# Minibinder mutations against a DUF306 domain-containing protein

The target was a DUF306 domain-containing protein from Sphingomonadales.

Target sequence: MAQTAPTHELVGSDWRITSIDGEAPAAPDKARLSFESGRLSANLGCNAMSGPWRIEKTRLIAGPLMQTKMFCTGPVGEQEMAASALLVAGPAVERNGNRLTLRSSGHSAELERIEETGNGN

Starting binder sequence: ETITYKSDDYTIEMELDDDDNVTMRVDFNDEEFALEFERDSNGNRFLYAEPKDGDTDEELFEKMEEFAYEIYDKFFDEFYEELRRRR

Predicted starting complex, target first:
């Protein structure tokens, strides 16, 4: 049975991004998404991004996101653009235990929960 | 089409191009960063913070975040609607 993940069930959780648009992250040890009350944080290896978020029904409603504007070449930069676009597109959220999937019409991400909460190393 | 707004603390410039892309840049008199907000022709919104040194610690990031949302919430839609009226 697919579970919705209402806002309060995601608060305090940290996730490693394992796939973006079907590809492995270019910087897998830095690719993360974290949820705090009213604020999500994400990083794919270059710029940090953050913004307001909530769950509406089965969709993540986030943004607008603020991010730093450092020059990022290659796959990390492309994946940052994809992740930013995914997060603000109202993606469908599916949670299966320690796995999370975000899908929009243009982008997708697969994530795995970081078991030692709060530090994410 | 452009709008410029100046205060004692910052200068804001917004530009709407022929393809309905919007850029709003904020230059502060006394801060170590600038802000750049974008809205593309599909309505996607992007809020960027540009540290002058290029490196960002957590304290600076939180400050940039606070300033970005305050200025975005106060000015972006108002200036955008004004620019659209001028077309």
């Amino acid at each position: 049975m697919a579970q919705t993940a209402p806002t309060h069930e995601l608060v305090g959780s940290d996730w490693r991004i394992t796939s973006i648009d079907g590809e492995a992250p270019a910087a897998p040890d830095k690719a993360r998404l974290s949820f705090e009350s009213g604020r999500l944080s994400a990083n794919l290896g270059c710029n940090a991004m953050s913004g307001p978020w909530r769950i509406e029904k089965t969709r993540l409603i986030a943004g607008p996101l603020m991010q730093t504007k450092m020059f990022c070449t290659g796959p990390v930069g492309e994946q940052e653009m994809a992740a930013s676009a995914l997060l603000v597109a109202g993606p469908a959220v599916e949670r299966n235990g320690n796995r999370l999937t975000l899908r929009s019409s243009g982008h997708s991400a697969e994530l795995e929960r970081i078991e030692e909460t709060g530090n994410g190393n | 089409e452009t709008i410029t707004y100046k205060s004692d603390d910052y200068t804001i410039e917004m530009e709407l191009d022929d393809d309905d892309n919007v850029t709003m840049r904020v230059d502060f008199n006394d801060e170590e960063f600038a802000l750049e907000f974008e809205r593309d022709s599909n309505g996607n919104r992007f809020l960027y913070a540009e540290p002058k040194d290029g490196d960002t610690d957590e304290e600076l990031f939180e400050k940039m975040e606070e300033f970005a949302y305050e200025i975005y919430d106060k000015f972006f839609d108002e200036f955008y609607e004004e620019l659209r009226r001028r077309r």

All structures and outcomes here were predicted rather than measured, and real binding may differ.

1. The E38->D, A49->T mutant was predicted to bind far worse than the starting design. Binder A49 had formed backbone hydrogen bonds with target Q67 and K69 and rested against M66. Threonine lost these contacts, perhaps because its branched side chain disturbed the strand pairing, while D38 gave up only a marginal contact with target K69.

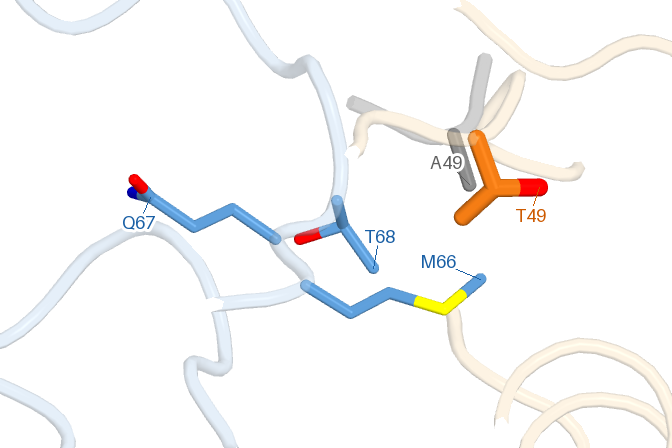
Binder A49->T near target M66, Q67 and T68, with the old side chain gray, the new one orange and target residues blue. Throughout, dashed lines are the polar contacts of just the one model drawn; the text counts only contacts that most of the models share.

2. The predicted effect of F46->T, Y48->S and Y69->Q on binding was strongly detrimental. The mutant could not be placed reliably on the target. Binder Y48 had lain against target Q67 and K69, and binder Y69 against target P52, P64 and M66, so removing the rings probably cost important packing.

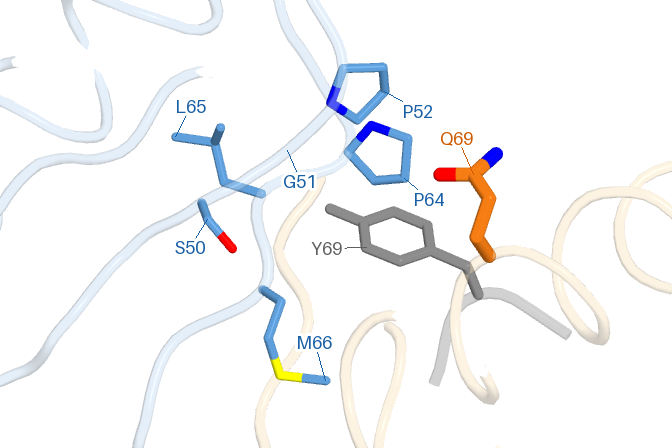
Binder Y69->Q near target S50, P52, P64 and M66.

3. For F61->Y, the computed change in binding was an increase, and this mutant became the best design so far. The ring, on the binder's helix, still contacted target A48, S50, M66 and T68. Tyrosine added hydrogen bonds to the target's S50 side chain and the backbone of S50 and M66, suggesting that its hydroxyl satisfied polar groups that phenylalanine could not.

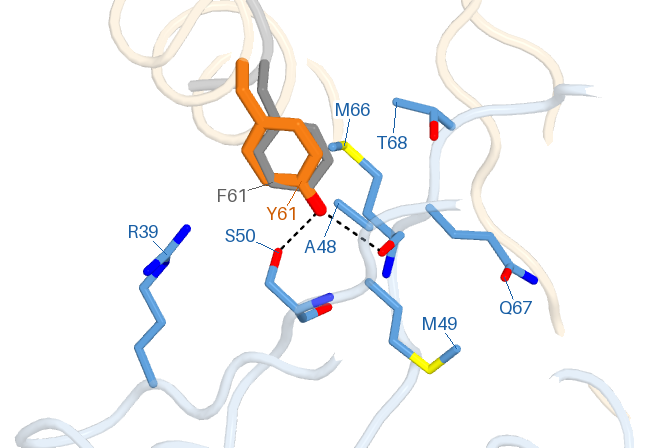
Binder F61->Y near target A48, S50, M66 and T68.

4. With E36->P, Y61->S and E65->L in the binder, predicted binding worsened greatly. No dependable complex emerged. The mutations removed the Y61 ring and the acids that had formed salt bridges with target K69 (from E36) and R39 (from E65). Proline may also have distorted its strand.

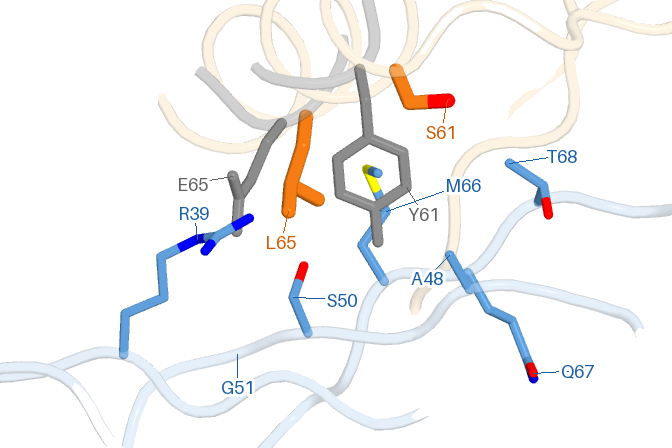
Binder Y61->S and E65->L, overlaid on the earlier design's pose, near target R39, S50 and M66.

5. The R45->V, A68->S mutant was predicted to bind better, and both mutations were carried forward. Valine settled against target P64, which arginine had only grazed, while S68 drew away from target M66. Binder N44 gained contact with target V88, and binder F46 with target S84 and V88. A closer fit along this strand plausibly outweighed contacts lost at target M66 and K69, though neither mutation was tested alone.

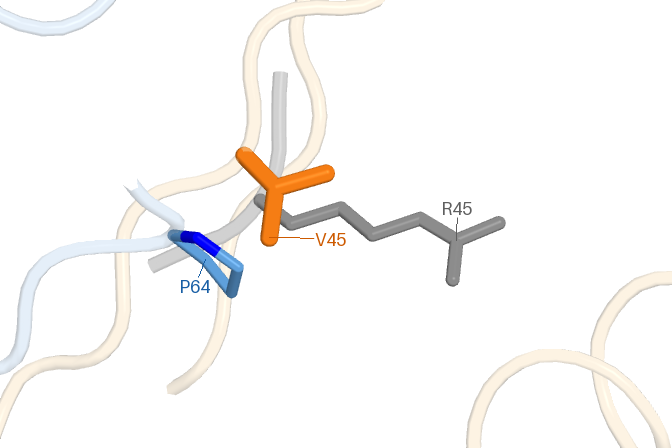
Binder R45->V beside target P64.

6. The modelled effect of A49->D, Y69->V and Y72->L was highly detrimental to binding. The binder's placement became uncertain. Both tyrosines had covered target P64, and smaller side chains may have left it exposed, while aspartate put a charge in the strand paired with target Q67 and K69.

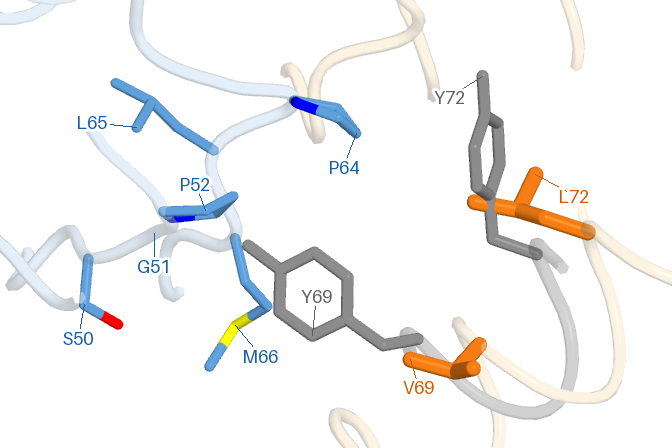
Binder Y69->V and Y72->L, overlaid on the earlier design's pose, near target P52, P64 and M66.

7. For L47->R and A49->R, the expected change in binding was a large decrease. No clear binding arrangement was found. Binder L47 had nestled against target P64, L65 and M66, and both mutated positions had hydrogen-bonded to the target's backbone. Long, charged side chains probably suited this close, largely nonpolar site poorly.

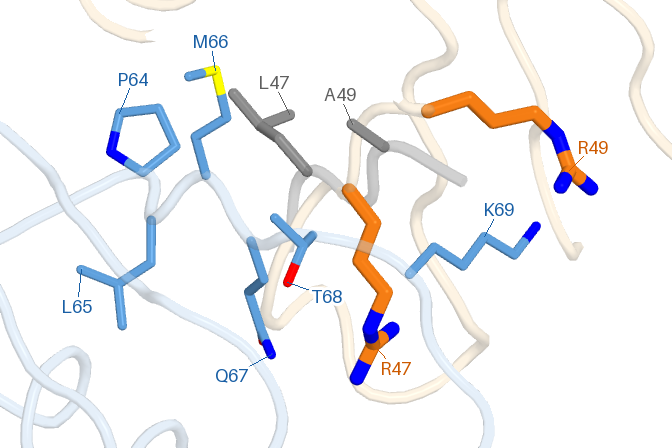
Binder L47->R and A49->R along target residues P64 to K69.

8. With F46->M, predicted binding held steady, and the mutation was not kept. Phenylalanine had contacted target S84, A85 and V88, whereas methionine reached target L65, Q67 and S84. One set of packing contacts apparently compensated for the other.

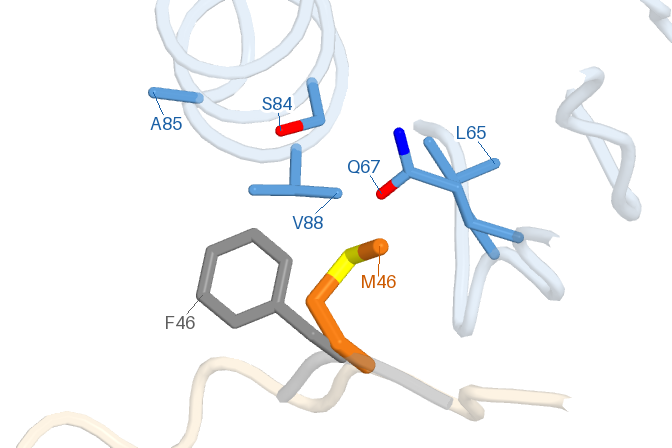
Binder F46->M near target L65, Q67, S84 and V88.

9. The E36->V, Y72->W mutant was predicted to bind far worse than the best design so far. It had no reliable position on the target. Valine could not keep the salt bridge to target K69, and tryptophan may have been too bulky where tyrosine had met target P64.

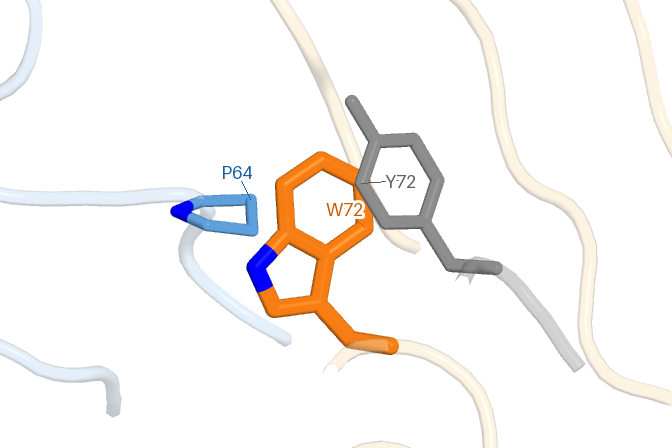
Binder Y72->W beside target P64.

10. The computed effect of E36->A, Y48->F and Y72->F on binding was neutral, and none was retained. Binder F48 still lay against target Q67 and K69, so the hydroxyl seemed dispensable, while F72 only brushed target P64. The E36 salt bridge disappeared, but binder E38 formed one with target K69 and may have compensated.

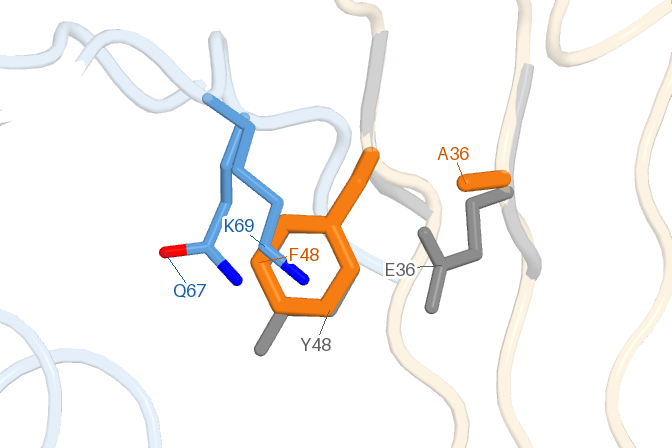
Binder Y48->F and E36->A near target Q67 and K69.

11. For E38->T, N44->E and Y61->W, the predicted change in binding was a decrease. Tryptophan still packed in the same site and hydrogen-bonded to target S50, but lost the bond to that residue's backbone. Binder A49 also lost its backbone bond to target K69, possibly because the larger ring displaced the strand. Neither T38 nor E44 held a lasting target contact.

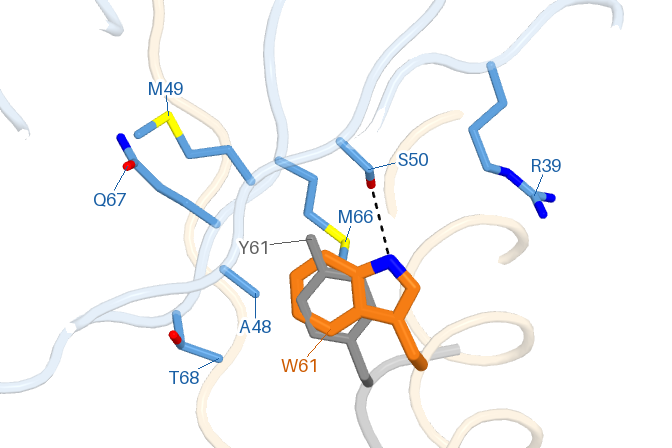
Binder Y61->W near target A48, M49, S50, M66 and T68.

12. With V45->H, P51->D and E65->Q, modelled binding worsened sharply. The complex was poorly defined. Binder V45 and P51 had made nonpolar contacts with target P64 and M70, which polar replacements probably suited less well, and glutamine lacked the charge that had paired with target R39.

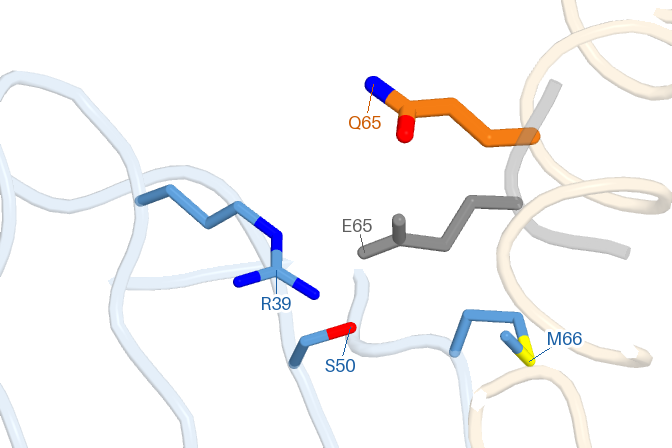
Binder E65->Q, overlaid on the earlier design's pose, near target R39, S50 and M66.

13. The N44->E mutant was predicted to bind about as well as the best design so far and was not adopted. Glutamate touched target V88 as asparagine had. This tolerance suggested that mutant 11 had suffered from its other mutations or from the combination.

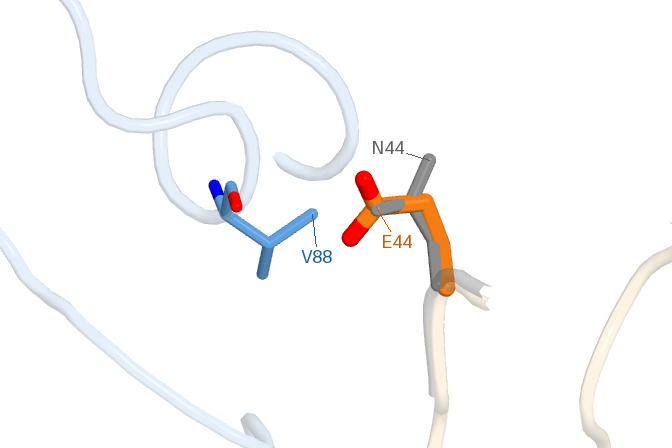
Binder N44->E beside target V88.

14. The expected effect of F46->S, L47->V and Y69->F on binding was severely detrimental. Serine lost most contact with the target helix around S84, and valine kept the backbone pairing but no longer packed against target P64 or L65. Phenylalanine lost the hydrogen bonds to the backbone of target S50, P64 and M66. Any of these losses could have contributed.

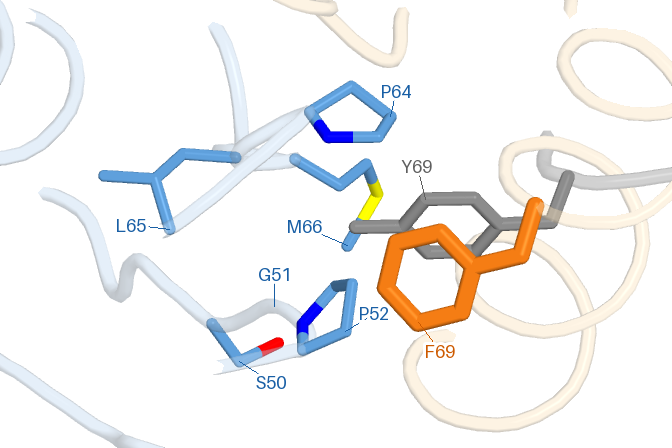
Binder Y69->F near target S50, G51, P52, P64 and M66.

15. For F46->Y and E65->D, essentially no change in binding was predicted, and neither was kept. Y46 still contacted target S84, though not A85 or V88. The shorter D65 lost target S50 and M66 but preserved the salt bridge to R39, suggesting that charge mattered more than length there.

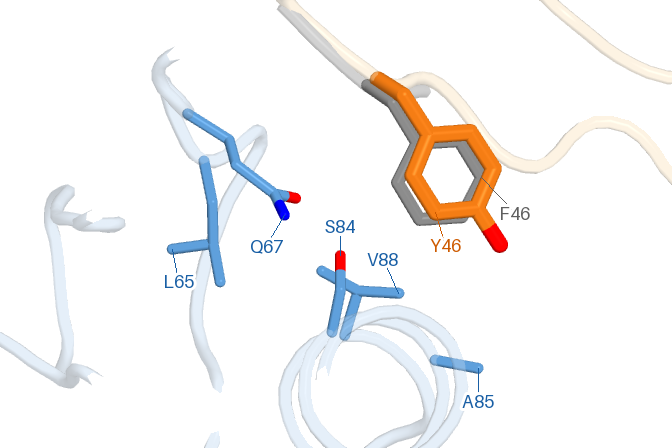
Binder F46->Y near target S84, A85 and V88.

16. With T56->V, E78->D and R84->K, predicted binding improved, and all three entered the best design so far. In a binder loop, threonine had only skimmed target T68, whereas the nonpolar valine fitted against both T68 and M70. Binder positions 78 and 84 had no persistent target contact before or after, so valine offered the simplest explanation, although it was not tested alone.

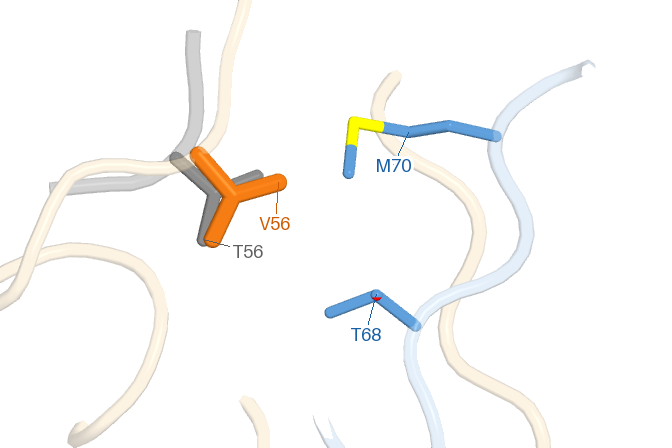
Binder T56->V near target T68 and M70.

17. The Y69->W mutant was predicted to bind worse, so tyrosine stayed. Tryptophan still covered target P52 and P64, but lost the packing against M66 and the hydrogen bonds to the target's backbone. A larger ring apparently could not replace the tyrosine's combination of fit and hydroxyl.

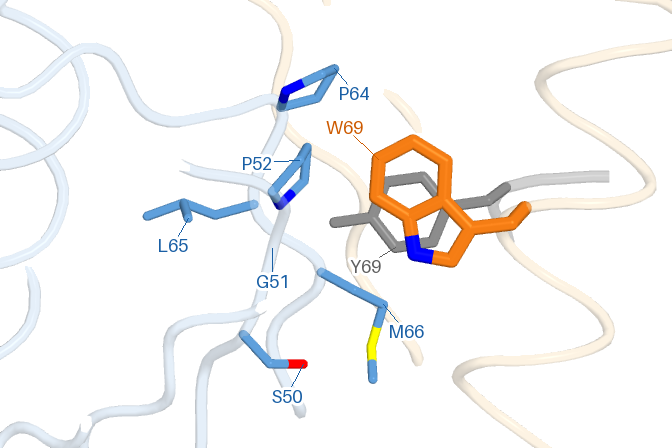
Binder Y69->W near target S50, P52, P64 and M66.

The best design overall was mutant 16, which carried R45->V, T56->V, F61->Y, A68->S, E78->D and R84->K. It was predicted to bind far better than the starting design, with a confidently modelled interface.

Final binder sequence: ETITYKSDDYTIEMELDDDDNVTMRVDFNDEEFALEFERDSNGNVFLYAEPKDGDVDEELYEKMEEFSYEIYDKFFDDFYEELKRRR

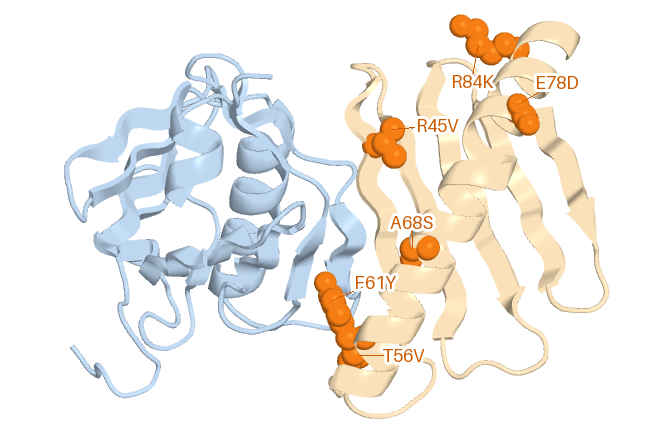
The final complex, with the target pale blue, the binder pale orange and side chains that differ from the start as orange spheres.

The predictions favored a binder strand paired through positions 47 and 49 with the backbone of target L65, Q67 and K69, with leucine at 47 and a small alanine at 49. On the binder's helix they favored tyrosines at 61 and 69, which packed around target M66 and hydrogen-bonded to the target's backbone, and an acid at 65 facing target R39. Nonpolar side chains at binder positions 45, 51 and 56 suited target P64, T68 and M70.

Binder position 46 tolerated phenylalanine, methionine or tyrosine, and 48 and 72 accepted tyrosine or phenylalanine. Binder E36 appeared dispensable when another acid reached target K69. The predictions disfavored tryptophan at binder position 69. They also disfavored mutants with tryptophan at 61 or 72, larger or charged residues at 49, charge at 47, or small replacements for the interface rings, although these mutations were only tried alongside others.